The starting design is a 125-residue nanobody modelled against an Mrr domain-containing type IV restriction endonuclease protein from Nostocales, possibly just one domain of it. Structures and outcomes alike come from prediction, and none is confirmed by experiment.

Target sequence: MMLVGQLRQYGFQAKTEVKFNGGYADIYTNWQGNTIIEIKKYLTRKTIYEAFGQLNLYSRGGDYKLVIAGFNPSDPNEQESSLRIASIVEQDGRVQVLFIDANSSY

Starting nanobody: QVQLVESGGGSVQAGGSLRLSCAASGQTSSIKTLGWFRQAPGKEREGVAALIKPFGGTYYADSVKGRFTVSLDNAKNTVYLQMNSLKPEDTALYYCAARRAVSFSLPSFAGADYWGQGTQVTVSA

Predicted starting complex, target first:
């Protein structure tokens, strides 16, 4: 996943594999303030649930923005399901789901 | 659902400037990338500029770098395309497009979730 490189290119600080409650967060960054990012290869219903649970554990006792990031699934039905779940999860005001377009380059 | 409405097109002489606007309404919180495409007569639709909302990053086609600037007014949910030093080759129908995913390059036609109706830009020699 190229997200760390893109954050740094935009001028943000980003650390990888940072120890938090219950495990290691994939990224800790100053983008949007104190932000914890969990990365999955593809954002599916299952992987969004997993990332949401991990971020809630990691963020316990702190004031963080929470980001779930990963590629769009190629299957349109799975894309629709994951987008629906993402909208529900984002009702938590701390949480943002970032779908990254796997076909975004030339 | 998101609706995109372009405005600001028109006719101008070469060397002139125009500013296009794209007002977004509806479920705009889902939008991660906003971009401009154009289609000249007899040509395929091409990406012109893109803005990545979460990071503020911008991307431009080589043919418009240094002349066009994309920007966002979050309060109005409006993305702009400032077009300076216009050339006859910039004559096209300009479309606003939106994506529910982050793209670290100019958006492709196949990846847009929402399209505006287009606004005509005509640049005379």
């Amino acid at each position: 996943m190229m997200l760390v490189g893109q954050l740094r290119q935009y001028g943000f600080q980003a650390k990888t594999e940072v120890k938090f409650n219950g495990g290691y967060a994939d990224i800790y960054t100053n983008w949007q303030g104190n932000t914890i990012i969990e990365i999955k290869k593809y954002l599916t219903r299952k992987t969004i649930y997993e990332a949401f649970g991990q971020l809630n554990l990691y963020s316990r006792g702190g004031d963080y923005k929470l980001v779930i990031a990963g590629f769009n699934p190629s299957d349109p039905n799975e894309q629709e399901s994951s987008l629906r779940i993402a909208s529900i999860v984002e009702q938590d005001g701390r949480v943002q789901v970032l779908f990254i377009d796997a076909n975004s380059s030339y | 659902q998101v609706q995109l409405v372009e405005s600001g097109g028109g006719s101008v002489q070469a060397g002139g400037s125009l500013r296009l606007s794209c007002a977004a309404s509806g479920q705009t919180s889902s939008i991660k990338t906003l971009g401009w495409f154009r289609q000249a007569p007899g040509k395929e639709r091409e990406g012109v500029a893109a803005l990545i909302k979460p990071f503020g990053g911008t991307y431009y086609a080589d043919s418009v770098k240094g002349r066009f600037t994309v920007s966002l007014d979050n309060a109005k949910n409006t993305v702009y395309l400032q077009m300076n030093s216009l050339k006859p080759e910039d004559t096209a129908l300009y479309y606003c497009a939106a994506r529910r995913a982050v793209s670290f390059s100019l958006p492709s036609f196949a990846g847009a979730d929402y399209w505006g109706q287009g606004t005509q830009v005509t640049v005379s020699a």

Numbering is sequential along each chain and follows no antibody scheme. In CDR3, the binder's V102 pairs backbone to backbone with the target's F99 and D101, at the end of a strand. Nearby, binder R99 forms a salt bridge with target D101, and binder F104 rests on the target's L3, Q6 and Y10.

In CDR2, binder P54 and F55 cover the target's W31 and L98, with F55 also reaching L7 and Y10. From CDR1, binder K32 forms a salt bridge with target E90.

## Trial 1: F55L

F55L in CDR2 gives a poorer predicted binder. The phenylalanine lies against the target's L7, Y10, W31 and L98, whereas the leucine variant has no reliable pose from which to read contacts. A broad ring plausibly covers this hydrophobic patch better than a smaller, branched side chain. F55 stays.

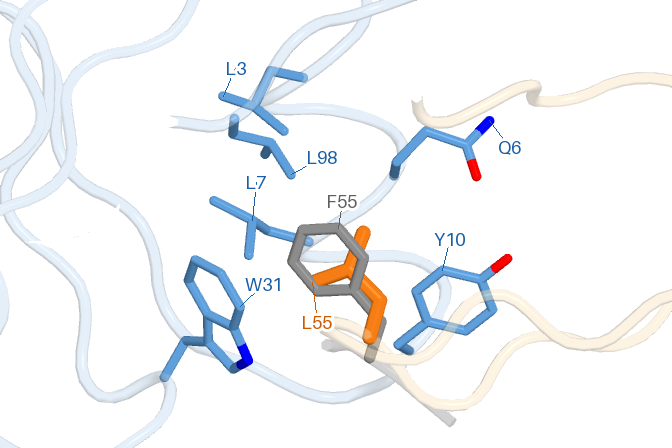
F55L beside the target's L7, Y10, W31 and L98, with the old side chain gray, the new one orange and target residues blue. The close-ups each come from a single predicted structure, whose polar contacts are dashed; a bond that most other predictions lack is treated as absent in the text.

## Trial 2: S108G

With S108G in CDR3, computed binding goes up. The serine has no consistent target contact, and the glycine only grazes target D101. Elsewhere, binder S103 gains a hydrogen bond to D101 and binder F104 settles against target S104, although binder S105 loses its bond to that residue's backbone. Removing the side chain may give the loop room to seat itself. G108 enters the working design.

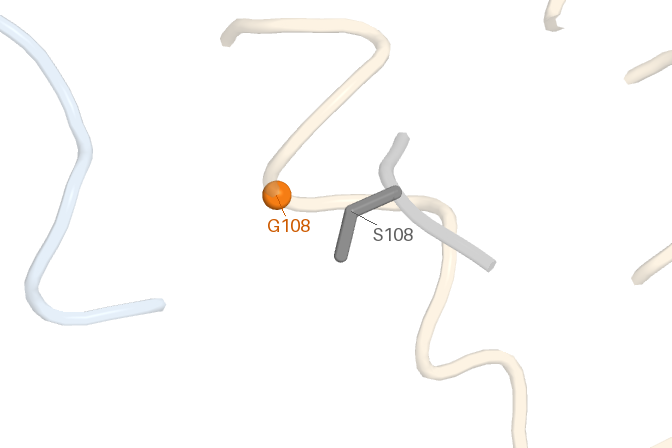
S108G, with the old binder laid onto the new pose and no target residue near enough to draw.

## Trial 3: A101R

A101R in CDR3 makes the modelled interface deteriorate sharply. The alanine sits against the target's F99 and I100. Arginine keeps F99 and reaches the target's N72 but gives up I100, while binder F104 comes away from target S104. A long, charged side chain probably fits badly so close to the backbone pairing, and alanine is retained.

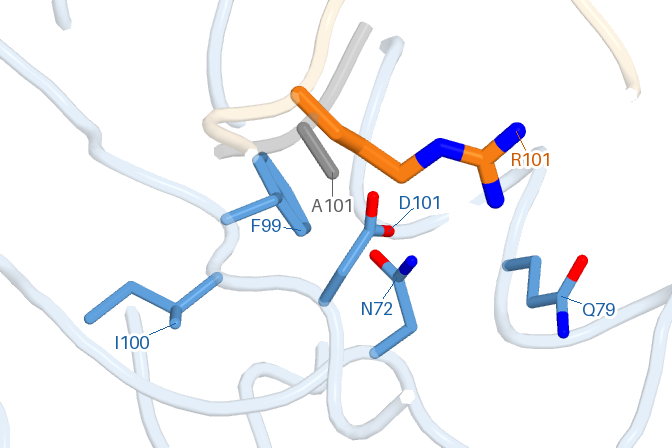
A101R among the target's N72, Q79, F99, I100 and D101.

## Trial 4: P107K

The CDR3 change P107K comes out ahead in the prediction. Neither proline nor lysine holds a steady contact with the target, and the one gain is in CDR2, where binder I52 meets target Y10. Replacing proline could relax the loop, but the contacts do not explain the result. K107 is carried forward.

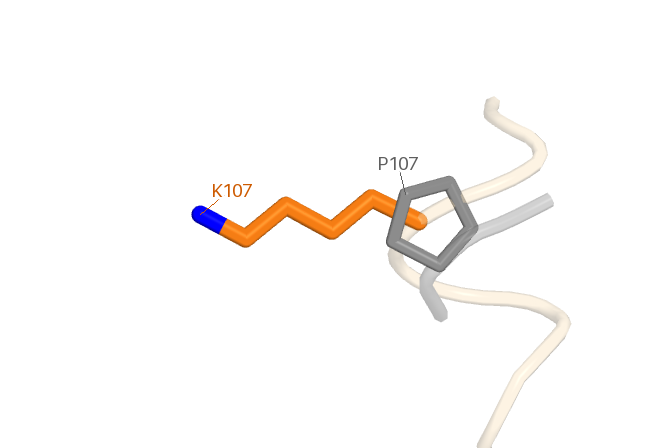
P107K, with no target residue close enough to be shown.

## Trial 5: R100F and F104M

Together, R100F and F104M in CDR3 rank far worse. Phenylalanine at binder position 100 still lies on target L83 but cannot make the arginine's salt bridge to target E80. Methionine at 104 keeps the target's Q6 and S104 while trading I100 for Y106, and binder I52 leaves target Y10. The lost charge pair, the lost ring at 104 or both could be responsible. Neither change is kept.

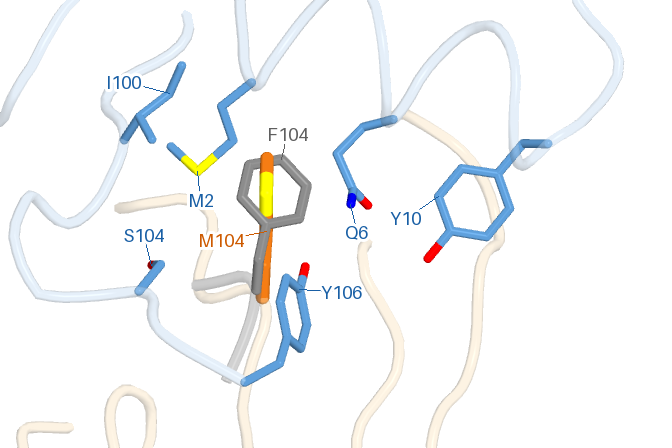
F104M with the target's M2, Q6, Y10, I100, S104 and Y106.

## Trial 6: G108A

G108A leaves computed binding essentially unchanged. Like glycine, alanine only brushes the target's D101 and N103, and it adds a faint touch on target S104. Binder R99 loses its packing against D101. There appears to be room for a methyl group but no benefit from it, so the working design keeps glycine.

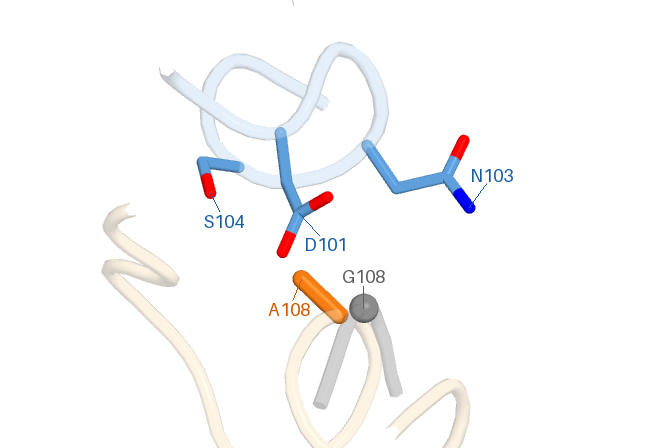
G108A near the target's D101, N103 and S104.

## Trial 7: V102S

V102S in CDR3 is a much poorer predicted binder. The valine rests on the target's L98 and I100 while its backbone bonds to target F99 and D101. With serine, no dependable pose emerges, so the explanation is tentative. Serine has the same backbone groups, but valine's branched, nonpolar side chain favors an extended strand and probably shelters those bonds from water. V102 remains.

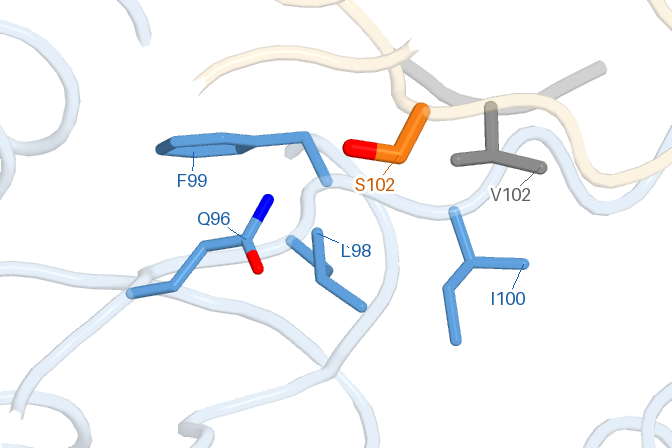
V102S alongside the target's Q96, L98, F99 and I100.

## Trial 8: G57L

G57L in CDR2 comes out behind in the prediction. Leucine makes real contact with target Y10, which glycine hardly reaches, and binder K32 forms its salt bridge with target E90. However, binder I52 and F55 both lose Y10, and F55 also loses target L3. The leucine seems to win its contact at its neighbors' expense, and it is dropped.

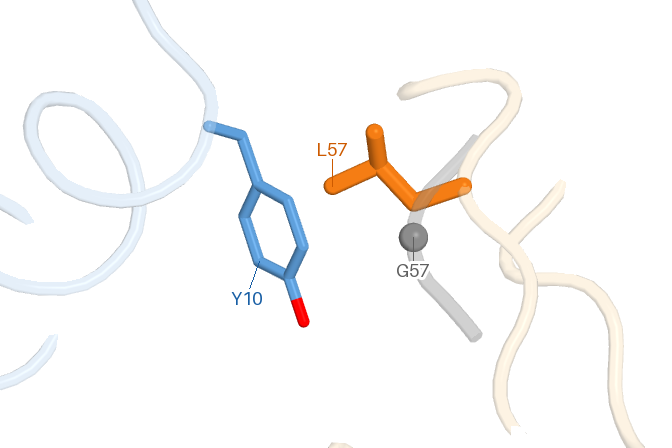
G57L next to the target's Y10.

## Trial 9: K32Y and F104Y

When K32Y in CDR1 is combined with F104Y in CDR3, computed binding falls steeply. Tyrosine at 32 keeps the lysine's contact with target L98 and adds hydrogen bonds to target Q96 and the backbone of V97. Tyrosine at 104 picks up target M2 and stops packing on target S104, though the backbone hydrogen bond survives. Binder K107 also bonds to the backbone of target Y106.

Against these gains, binder I52, P54 and A101 lose the target's Y10, L98 and I100, respectively. The new polar contacts may not repay that lost packing, but the blame cannot be divided between the changes. Both are discarded.

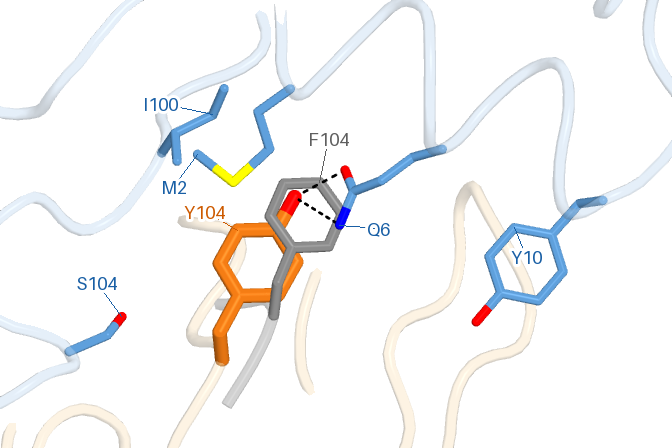
F104Y amid the target's M2, Q6, Y10, I100 and S104.

## Trial 10: F104A

F104A by itself ranks much worse. Alanine still touches target S104, but the backbone hydrogen bond is gone, as are the ring's contacts with target Q6 and I100. Binder A101 also loses I100, and binder I52 loses target Y10. This suggests that the ring braces CDR3 between the target's first helix and its strand, a space a methyl group cannot fill. Phenylalanine stays.

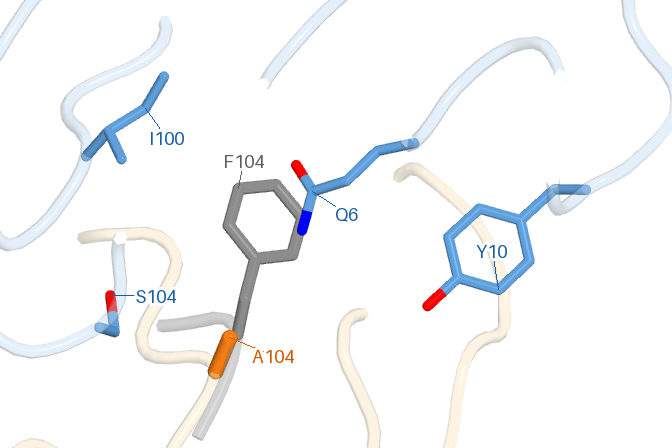
F104A facing the target's Q6, Y10, I100 and S104.

## Trial 11: R99M

The modelled interface improves with R99M in CDR3. Methionine gives up the arginine's salt bridge to target D101 but still lies against that residue, and binder A101 now does too. An exposed salt bridge can be worth little because water competes for both charges, and a slimmer, neutral side chain may let the loop sit closer. M99 joins the working design.

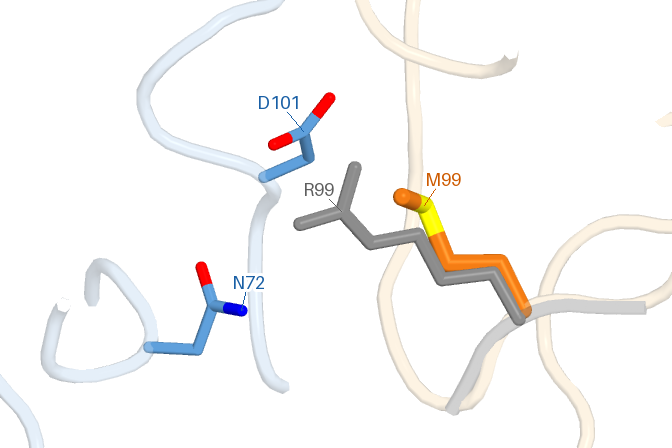
R99M beside the target's N72 and D101.

## Trial 12: G108N and D113R

G108N with D113R, both in CDR3, yields a far poorer predicted binder. Asparagine only skims the target's D101 and N103, and arginine at 113 loses the aspartate's faint contact with target Q79. The larger losses lie elsewhere: binder R100 leaves target E80 and L83, and binder S103 loses its hydrogen bond to D101. Added bulk at 108 or the charge reversal at 113 could be shifting the loop. Neither is adopted.

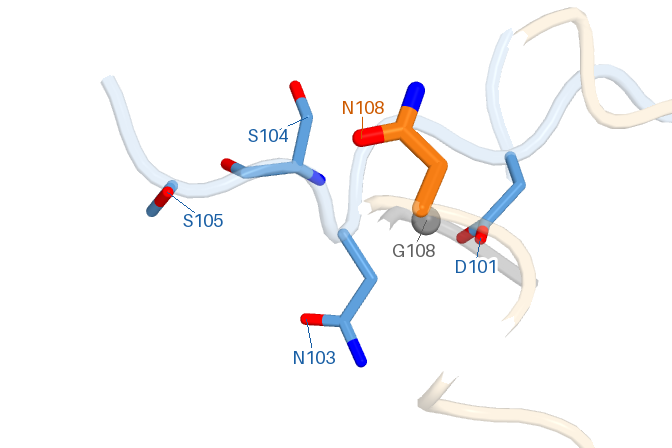
G108N near the target's D101, N103, S104 and S105.

## Trial 13: G57V and S105N

G57V in CDR2 and S105N in CDR3 jointly rank better. Valine rests on target Y10 and, unlike the earlier leucine, leaves binder F55 in touch with it, although binder I52 loses Y10 and F55 loses target L3. At 105, the serine's glancing contacts give way to an asparagine that lies against target S104 and hydrogen-bonds to its backbone. Either change could supply the gain, and both go forward.

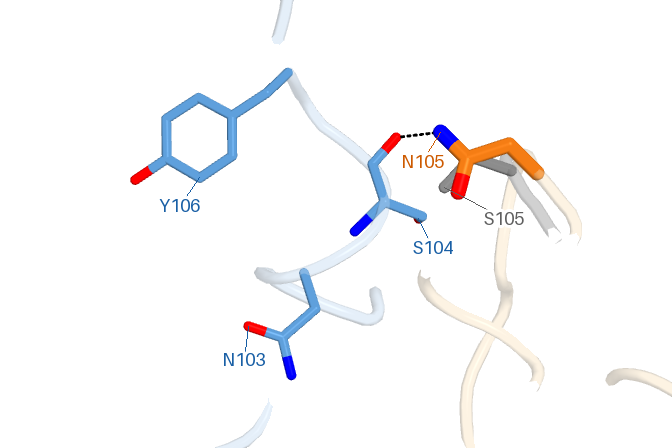
S105N with the target's N103, S104 and Y106.

## Trial 14: V57L

After V57L, computed binding goes down by a wide margin. Both side chains contact target Y10, but with leucine binder F55 loses that tyrosine, just as in trial 8. The repeat supports the inference that leucine reaches too far and crowds the neighboring ring. The working design keeps valine.

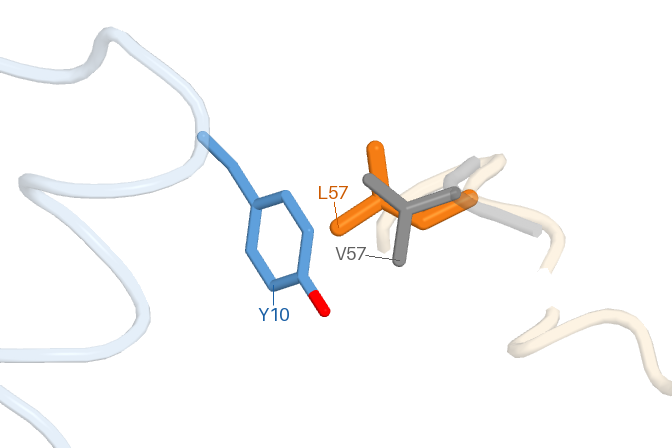
V57L against the target's Y10.

## Trial 15: F55L and A101G

Pairing F55L with A101G comes out far behind in the prediction. Leucine holds only target W31, giving up L7, Y10 and L98. Glycine scarcely reaches target F99, where alanine lies against F99, I100 and D101. Binder M99 and S103 also lose contacts with target D101, and binder R100 slips off target L83. F55L is already unfavorable alone, so the glycine's share is uncertain. Both are set aside.

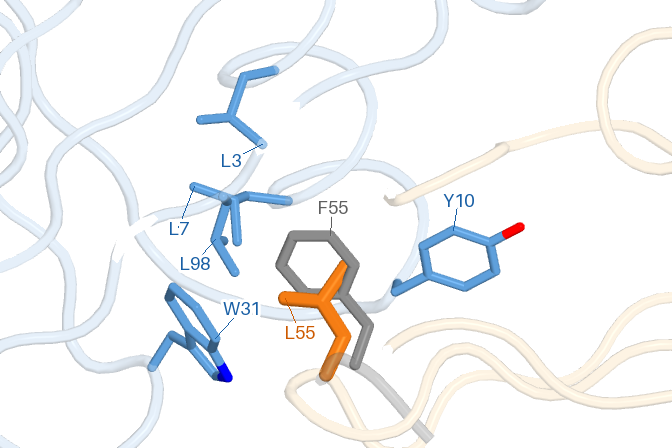
F55L by the target's L3, L7, Y10, W31 and L98.

## Trial 16: G108R

With G108R, the modelled interface deteriorates badly. Arginine presses on the target's N103 and S104, which glycine only brushes. Meanwhile binder S103 loses its hydrogen bond and packing with target D101, and binder F104 loses its backbone bond to target S104. A bulky side chain here probably pries the loop away, so G108 stays.

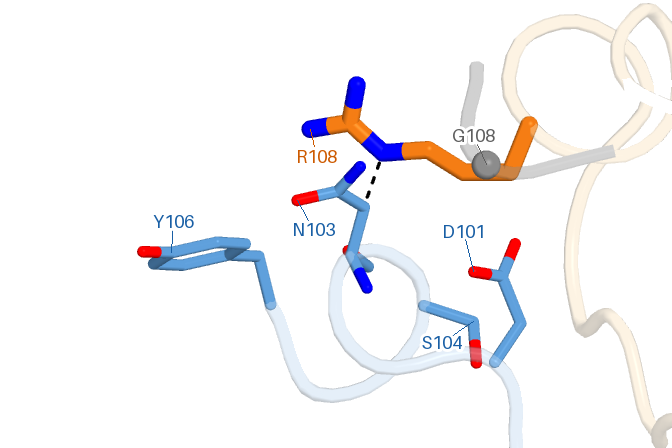
G108R among the target's D101, N103, S104 and Y106.

## The resulting design

The best design is the one from trial 13, carrying G57V, R99M, S105N, P107K and S108G. It ranks far better than the start, and its interface is predicted with confidence.

Final nanobody: QVQLVESGGGSVQAGGSLRLSCAASGQTSSIKTLGWFRQAPGKEREGVAALIKPFGVTYYADSVKGRFTVSLDNAKNTVYLQMNSLKPEDTALYYCAAMRAVSFNLKGFAGADYWGQGTQVTVSA

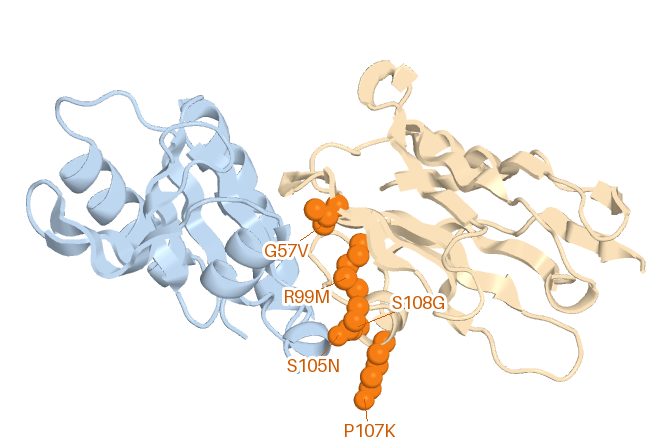
The whole final complex, with the target pale blue, the binder pale orange and side chains that differ from the start as orange spheres.

## What this target wants

The predictions favor a CDR3 that pairs its backbone with the target's F99 and D101, using a branched, nonpolar valine at binder position 102 and a small alanine at 101. A phenylalanine at 104 fills the space by the target's Q6, Y10 and I100. Binder S103 hydrogen-bonds to target D101, while neutral methionine is preferred to arginine at 99, and lysine to proline at 107. Binder R100's salt bridge to target E80 and N105's bond to the target's S104 backbone belong to the best model, though neither is tested alone.

In CDR2, they favor an aromatic ring at 55 over the target's L7, Y10, W31 and L98, with P54 alongside on W31. A compact valine at 57 fits against Y10.

The predictions disfavor leucine at binder positions 55 and 57, arginine at 101, serine at 102 and alanine at 104. Position 108 does best with glycine or alanine. Throughout, a larger side chain that gains a contact but dislodges its neighbors tends to be a poor trade.